# Changing a nanobody against a Mesorhizobium phytochelatin synthase family protein

The target is a phytochelatin synthase family protein from Mesorhizobium sp., possibly a single domain of it.

Target sequence: MNLGVKAEFHHADTIDVSKLRQLIKDTLADPSKRLIINYTRQAIGQNGAGHVSPIGAYDAETDRALVLDVAKYKYPPVWMTLADLYRAINTIDSSSNKARGIIVVTK

Starting nanobody, numbered sequentially rather than by an antibody scheme: DVQLVESGGGVVQPGGSLRLSCVASGYPVSLLIVGWYRQAPGKEREKVAHINPFGGIDYADSAKGRFTISRDESKNTVYLQMNSLRPEDTAAYYCRADDVLENEDYWGQGTLVTVSS

In silico complex, binder last:
């Protein structure tokens, strides 16, 4: 029996770095919630186009989030400053003509 | 516990059209990377198209301009509209879904498309 799954989509062009930080911190503090980002690898100096990855951790001392590049491309997990993360998600995806962003999934 | 069931395959003449459907159960397709792969006899399985939770779409070069992927969240279904079909499109077509949160991927059993004159 499957339980309902809720999703809150946040386009990067409707939030700022402060809101992104709050979303990450609140989501990671709640074990019923998970966080998926859509970002461009080019914004972080990697080869490839846009990707979808979960966020696994946040470090308040360095203001960095851990991006998990699971299975698809086999890049190692990457700690990104929230400034760099915001820049990577605040990009237009030409296939949808929408800003990339973040989804908060509640189970 | 995600299950994928493909349908819509069949035999068509060159220039014809088919619409493949991939019905998912167990999890919303809107939160998965869902796409189509194909494997022709004697060839490697290859990506055809996929759509991600953010609506981003990627097509293989062989599909661009002829195939359209779409998602209907109310039916938990992903479609592949295939137009202007050619004999080289003959293959078994498979739906694949990736759950990046659980690091799991799922495959359907496939639906056969034959394009022959």
């Amino acid at each position: 029996m499957n339980l309902g799954v809720k999703a809150e989509f946040h386009h990067a062009d409707t939030i700022d770095v402060s809101k992104l930080r709050q979303l990450i911190k609140d989501t990671l503090a709640d074990p019923s919630k998970r966080l998926i980002i859509n970002y461009t690898r080019q914004a972080i100096g990697q080869n490839g186009a846009g990707h979808v990855s979960p966020i696994g951790a946040y470090d308040a001392e360095t203001d960095r989030a851990l991006v998990l590049d699971v299975a698809k491309y086999k890049y190692p997990p990457v700690w990104m400053t929230l400034a760099d993360l915001y820049r990577a998600i605040n990009t237009i995806d030409s296939s949808s003509n929408k800003a990339r962003g973040i989804i908060v999934v509640t189970k | 516990d995600v299950q994928l069931v493909e349908s819509g395959g069949g035999v068509v003449q060159p220039g014809g059209s088919l619409r493949l459907s991939c019905v998912a159960s167990g999890y919303p397709v809107s939160l998965l990377i869902v796409g189509w792969y194909r494997q022709a006899p004697g060839k490697e399985r290859e990506k055809v198209a996929h759509i991600n939770p953010f609506g981003g779409i990627d097509y293989a070069d062989s599909a661009k301009g002829r195939f359209t992927i779409s998602r209907d969240e109310s039916k938990n279904t992903v479609y592949l509209q295939m137009n202007s079909l050619r004999p080289e499109d003959t293959a078994a077509y498979y739906c694949r879904a990736d759950d990046v949160l659980e690091n799991e991927d799922y495959w359907g059993q496939g639906t056969l498309v034959t394009v022959s004159s």

All structures and outcomes here are computed predictions, and none has been tested by experiment.

## Gly56 to Asp

The first mutant changes Gly56, in the nanobody's CDR2 loop, to Asp. The glycine only grazes the target's Asp93, Ser95 and Ser96.

The change is computed to be neutral. Asp56 forms a hydrogen bond with the target's Asn38, but it also brings a negative charge close to Asp93, and the two effects may cancel. The starting design remains the parent sequence, the best so far and the one each new mutant is built on and compared with.

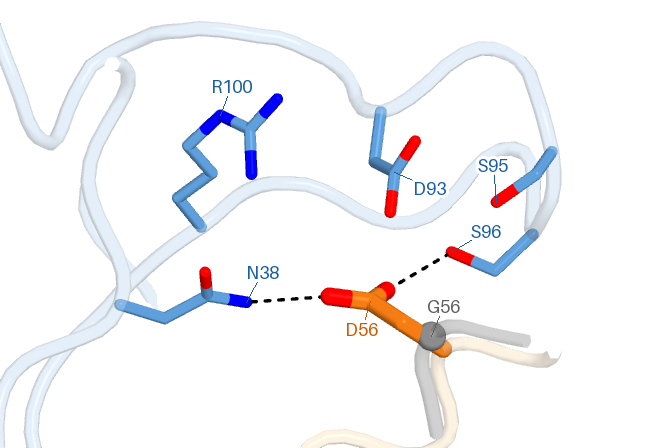
Gly56 to Asp near the target's Asn38, Asp93, Ser95 and Ser96, with the old residue in gray, the new one in orange and the target's residues in blue. Throughout, dashed lines are the polar contacts of just the one model drawn; the text follows the consensus of the predictions, so the two can differ.

## Tyr27 to Phe

Tyr27 in CDR1 rests against the target's Val5. Changing it to Phe removes the hydroxyl and leaves the ring.

The computed result is about the same, so Tyr stays. Phe27 holds on to Val5 and also touches the target's Lys107. The hydroxyl seems to contribute little.

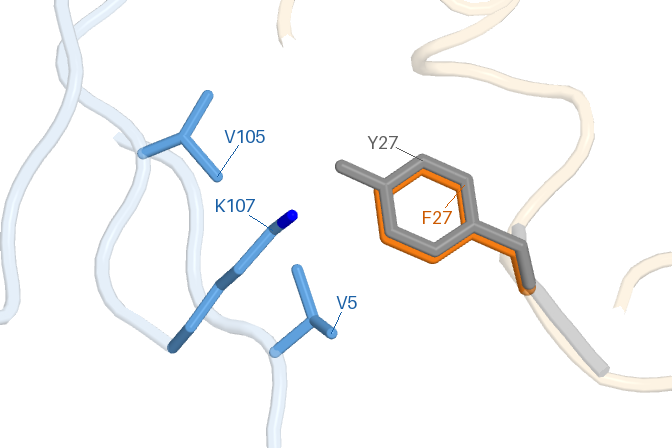
Tyr27 to Phe, with the target's Val5, Val105 and Lys107.

## Tyr27 to Arg and Phe54 to Ile

This mutant replaces two aromatic residues, Tyr27 with Arg and Phe54 with Ile. While Tyr27 lies on the target's Val5, Phe54 in CDR2 nestles among its Phe9, Ile36, Ile37, Asn38, Val52, Gly101, Ile102 and Ile103.

Together the changes are computed to be strongly unfavorable, and both are dropped. No reliable pose emerges, so there are no new contacts to read. A smaller, branched Ile may fail to fill the space of the flat ring, and Arg is a poor match for a valine, but the damage cannot be assigned to either one.

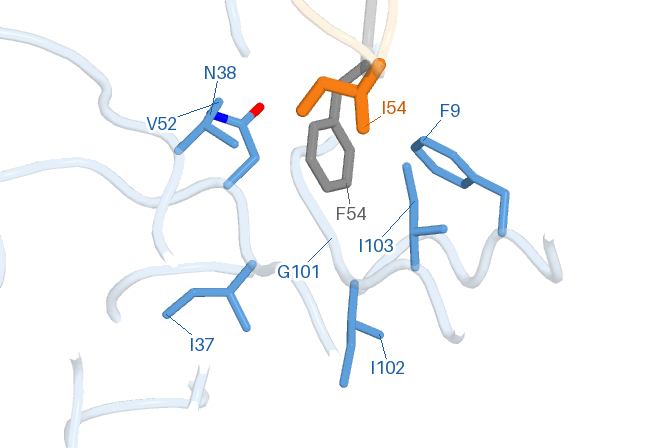
Phe54 to Ile, laid onto the parent's pose, with target residues including Phe9, Asn38, Val52 and Ile103.

## Leu31 to Arg

Leu31 in CDR1 sits against Ala7 and Val105, both in strands of the target. Here it becomes Arg.

This change is computed to be highly unfavorable, leaving the nanobody without a dependable placement on the target. The likely trouble is that a charged group must give up water to enter a nonpolar patch and gets little in return. The parent sequence keeps Leu.

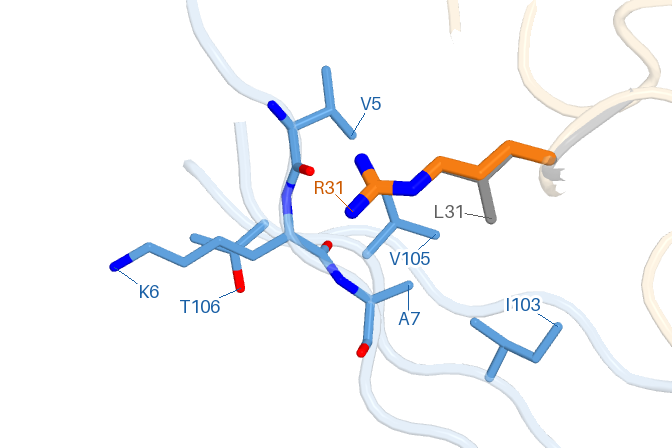
Leu31 to Arg, overlaid on the parent's pose, with target residues including Ala7, Ile103 and Val105.

## Asp98 to Leu and Leu101 to Arg

Two CDR3 changes come together, Asp98 to Leu and Leu101 to Arg. Asp98 has no lasting contact with the target, whereas Leu101 lies across its Arg34, Ile36 and Val105.

The pair is computed to be unfavorable and is set aside. Leu98 just brushes the target's Val70, and Arg101 touches the same residues the leucine did. The nanobody's Val100 trades Ile36 for Val52 and Ser53, and its Leu31 loses Val105. A positive charge beside Arg34 and on hydrophobic side chains is a plausible cause, though losing Asp98 could also alter the loop.

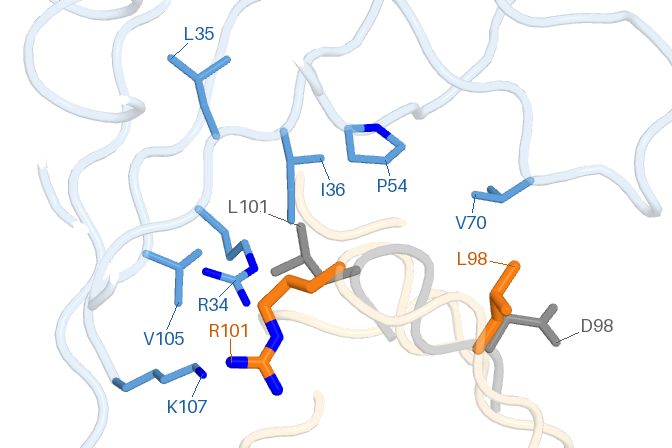
Leu101 to Arg and Asp98 to Leu, with target residues including Arg34, Ile36, Val70 and Val105.

## Asn103 to Gly

Asn103 in CDR3 makes only glancing contact with the target's Val70. Gly removes its side chain altogether.

The mutant is computed to be no better or worse, and Asn stays. Gly103 skims the target's Lys72, while the nanobody's Val100 picks up Val52. The Asn side chain apparently does little at the interface.

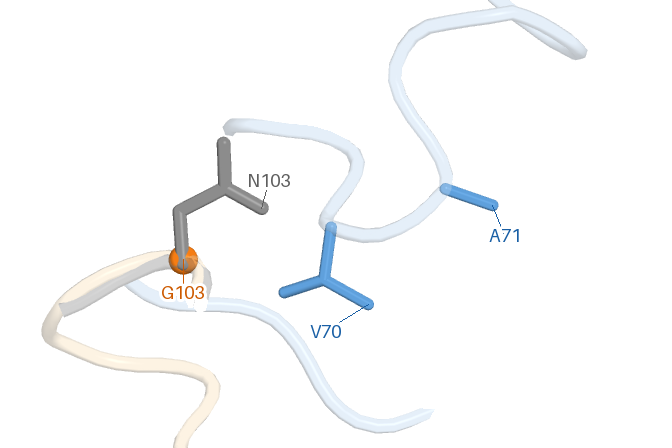
Asn103 to Gly, beside the target's Val70 and Ala71.

## Tyr27 to Asn

Tyr27, whose ring covers the target's Val5, now changes to the small, polar Asn.

The outcome is computed to be unfavorable, so the change is discarded. Asn27 scarcely reaches the target's Leu3 and Val5, and the nanobody's Leu31 loses its contact with Ala7. Since Phe is tolerated here, the position probably needs a broad nonpolar surface, which may also help seat the rest of CDR1.

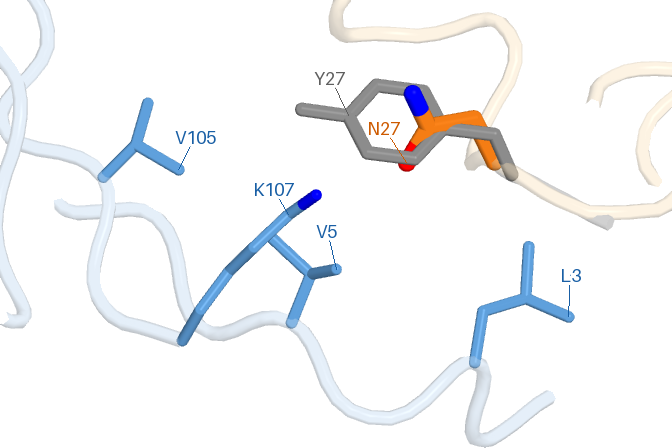
Tyr27 to Asn, with the target's Leu3, Val5, Val105 and Lys107.

## Val100 to Leu

Val100 in CDR3 fits against the target's Ile36, Pro54 and Val70. Leu is also hydrophobic, but one carbon larger and branched farther from the backbone.

This swap is computed to be unfavorable, and Val is retained. Leu100 keeps Val70 and reaches the target's Val52, but lets go of Ile36 and Pro54. Shape seems to matter as well as hydrophobicity, with the compact valine fitting the site more closely.

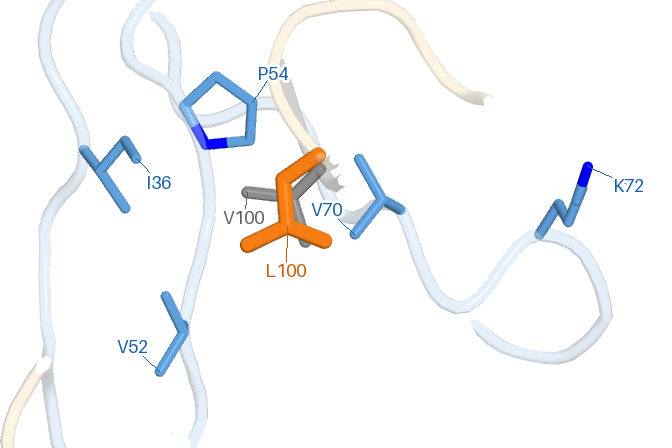
Val100 to Leu, with target residues including Ile36, Val52, Pro54 and Val70.

## Leu31 to Met

Leu31, the CDR1 residue on the target's Ala7 and Val105, changes to the more flexible Met.

The effect is computed to be neutral, and the parent sequence is unchanged. Met31 touches the target's Ala7 and Ile103, and the nanobody's Tyr27 gains Lys107. Taken with the Arg mutant, this suggests that position 31 tolerates some variation in shape as long as it stays nonpolar.

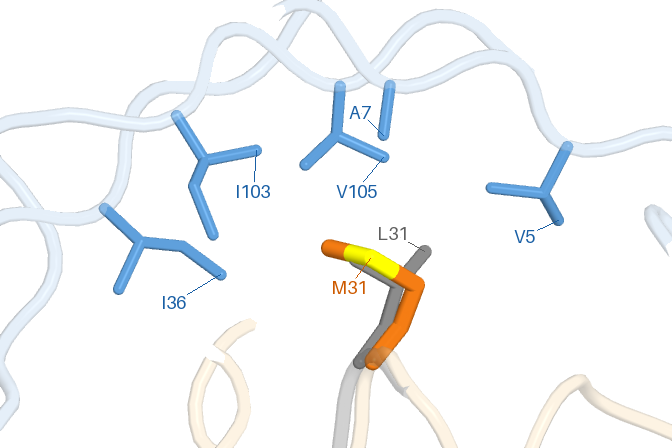
Leu31 to Met, with target residues including Ala7, Ile103 and Val105.

## Ser30 to Arg and Ile57 to His

This mutant combines Ser30 to Arg in CDR1 with Ile57 to His in CDR2. Ser30 has no consistent partner on the target, and Ile57 uses its backbone to hydrogen bond with the target's Ser95.

The combination is computed to be favorable and becomes the new parent sequence. Arg30 lies against the target's Phe9, which now contacts the nanobody's Leu31 and no longer its Phe54. His57 keeps the backbone hydrogen bond, adds one to the backbone of Ser95, and rests against that residue.

Both changes make chemical sense: arginine pairs well with aromatic rings, and histidine offers a polar loop hydrogen bonding that an Ile side chain cannot. Either or both could be responsible.

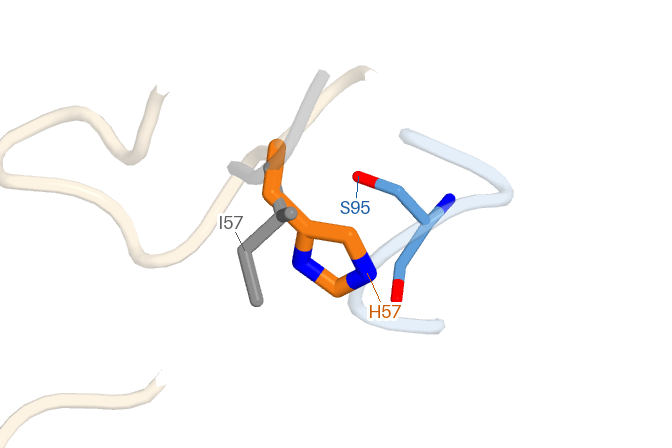
Ile57 to His, next to the target's Ser95.

## Gly55 to Asp

Gly55 in CDR2 lightly touches Ser95 and Ser96 in a target loop. Changing it to Asp adds a short, negatively charged side chain.

This is computed to be favorable, and Asp55 joins Arg30 and His57 in the parent sequence. It forms a salt bridge with the target's Lys98, although the nanobody's Leu31 loses Phe9. The charge pair probably explains the gain. Asp at neighboring position 56 met a like charge and brought no benefit, so exact placement appears to matter.

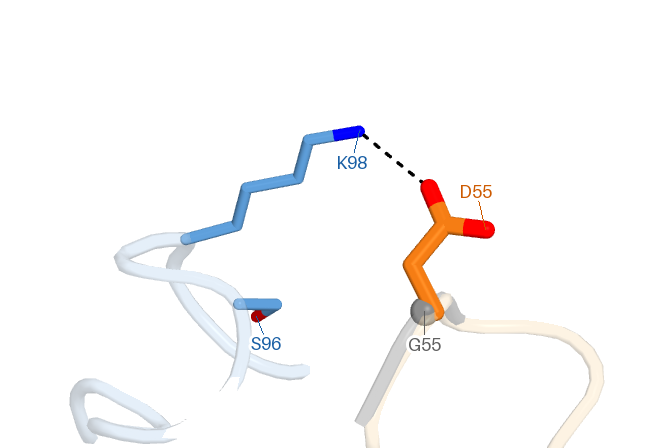
Gly55 to Asp, with the target's Ser96 and Lys98.

## Asn103 to Asp

Asn103, at the fringe of the target's Val70, changes to Asp, which has a similar shape but carries a negative charge.

The mutant is computed to be on a par with the parent sequence and is not carried forward. Asp103 still only grazes Val70 and forms no salt bridge with the target's nearby Lys72. As with Gly, the interface seems indifferent to this side chain.

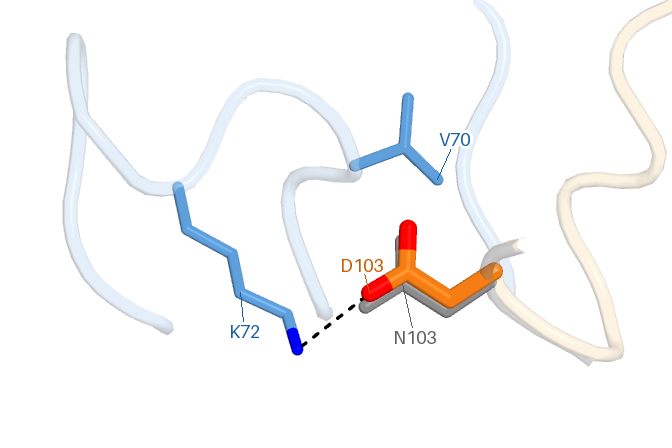
Asn103 to Asp, near the target's Val70 and Lys72.

## Gly56 to Ser and His57 to Thr

Two adjacent CDR2 residues change, Gly56 to Ser and His57 to Thr. Gly56 skims the target's Asp93, Ser95 and Ser96, while His57 both leans on Ser95 and hydrogen bonds with it.

These changes are computed to be unfavorable, and neither is kept. Ser56 makes hydrogen bonds to Asp93 and Ser95, but Thr57 retains only the backbone bond to Ser95. In CDR3, Val100 loses the target's Pro54. The histidine's contacts may be worth more than the serine's new ones, though the two changes are not separated here.

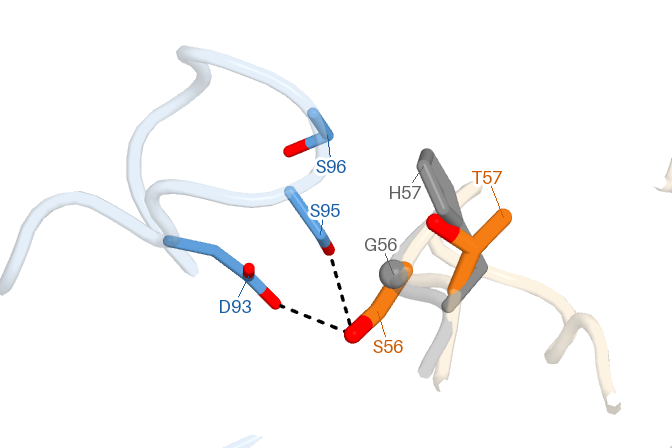
Gly56 to Ser and His57 to Thr, with the target's Asp93, Ser95 and Ser96.

## Asp105 to Asn

Asp105 in CDR3 forms a salt bridge with the target's Lys72. Asn keeps the size and removes the charge.

The computed outcome is essentially unchanged, and Asp stays. Asn105 has no persistent contact with the target, so the salt bridge disappears at no apparent cost. The contacts do not explain this, although charge pairs exposed to water often contribute little.

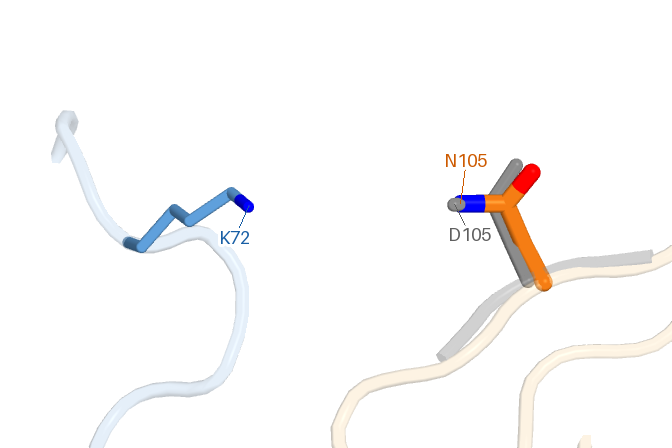
Asp105 to Asn, beside the target's Lys72.

## Asn52 to Leu

The nanobody's Asn52, in CDR2, lies against the target's Val52. This mutant replaces it with Leu, which is similar in size but nonpolar.

The change is computed to be favorable, and Leu52 enters the parent sequence. It rests on the same valine, while the nanobody's Leu31 and Phe54 both regain the target's Phe9. Phe54 also reaches His10 and releases Ile37. A hydrocarbon side chain likely suits the valine better than an amide does, and may help its neighbors settle.

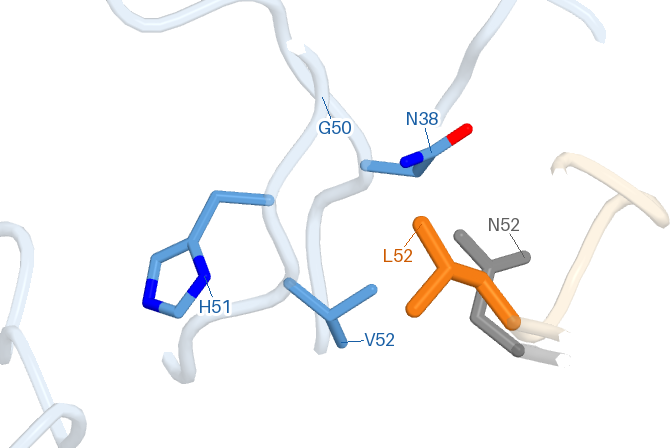
Asn52 to Leu, with the target's Asn38, Gly50, His51 and Val52.

## Leu52 to Ser

Leu52, now covering the target's Val52, changes to the much smaller, polar Ser.

This mutant is computed to be unfavorable, so Leu remains. Ser52 hardly reaches the valine. The nanobody's Pro53 gains the target's Phe9 and Ile103, while its Leu31 loses Ile103. With Leu ahead of both Asn and Ser, position 52 appears to need nonpolar bulk.

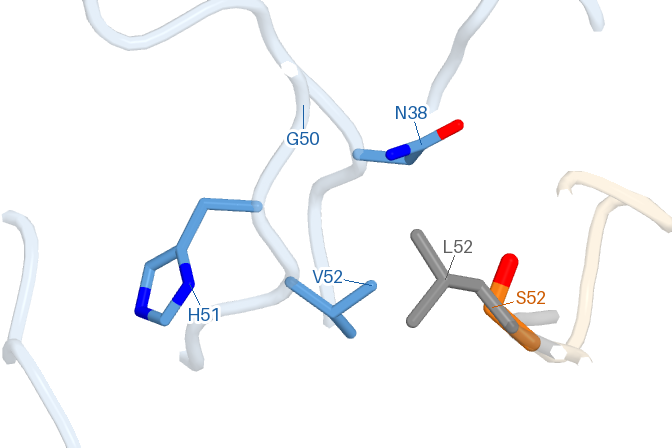
Leu52 to Ser, with the target's Asn38, Gly50, His51 and Val52.

## Asp55 to Gly

Asp55, the partner of the target's Lys98, goes back to Gly, this time with Leu52 in place.

The reversal is computed to be unfavorable, and Asp is kept. The salt bridge is gone, and Gly55 merely brushes the target's Ser95 and Ser96. New contacts from the nanobody's Pro53 to Phe9 and Ile103 do not make up the difference. Asp beats Gly with either Asn or Leu at position 52, which supports a real role for the charge pair in the predictions.

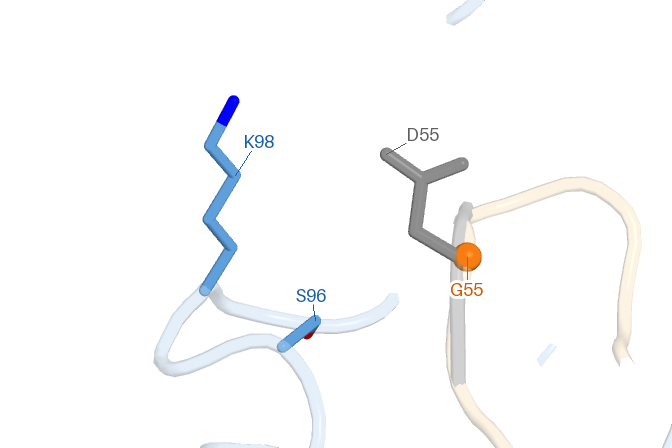
Asp55 to Gly, with the target's Ser96 and Lys98.

## The best design

The best design carries Ser30 to Arg, Asn52 to Leu, Gly55 to Asp and Ile57 to His. It is computed to be far more favorable than the starting nanobody, and its interface is predicted with confidence.

Final sequence: DVQLVESGGGVVQPGGSLRLSCVASGYPVRLLIVGWYRQAPGKEREKVAHILPFDGHDYADSAKGRFTISRDESKNTVYLQMNSLRPEDTAAYYCRADDVLENEDYWGQGTLVTVSS

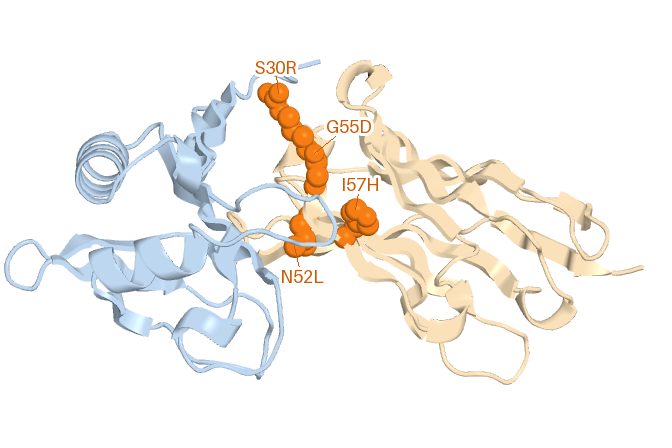
The whole final complex, with the target in pale blue, the nanobody in pale orange and the side chains that differ from the start as orange spheres.

## What this target wants from a binder

The predictions favor hydrophobic side chains over the target's nonpolar strands and nearby loops. In CDR1, that means Tyr or Phe at position 27 against the target's Val5, and Leu or Met at 31 against Ala7 and its neighbors. In CDR2, Leu52 covers the target's Val52, and Phe54 sits among Phe9, Asn38 and Gly101 to Ile103. In CDR3, a compact Val100 fits Ile36, Pro54 and Val70, while Leu101 lies on Arg34, Ile36 and Val105. Phe54 and Leu101 are only replaced alongside other changes, so their individual importance is less certain.

Around this core, the predictions favor polar residues with specific partners. The clearest is Asp55 with the target's Lys98. Arg30 on Phe9 and His57 on Ser95 are favorable as a pair. Nanobody positions 103 and 105 seem to matter little, and Asp at 56 brings no net gain.

The changes to avoid are a charge at position 31, small polar residues at 27 or 52, and the longer Leu at 100, along with the double changes that replace Phe54, Leu101 or His57. Throughout, the predictions reward side chains that match their patch of the target in shape and chemistry, and an added hydrogen bond alone does not guarantee a better design.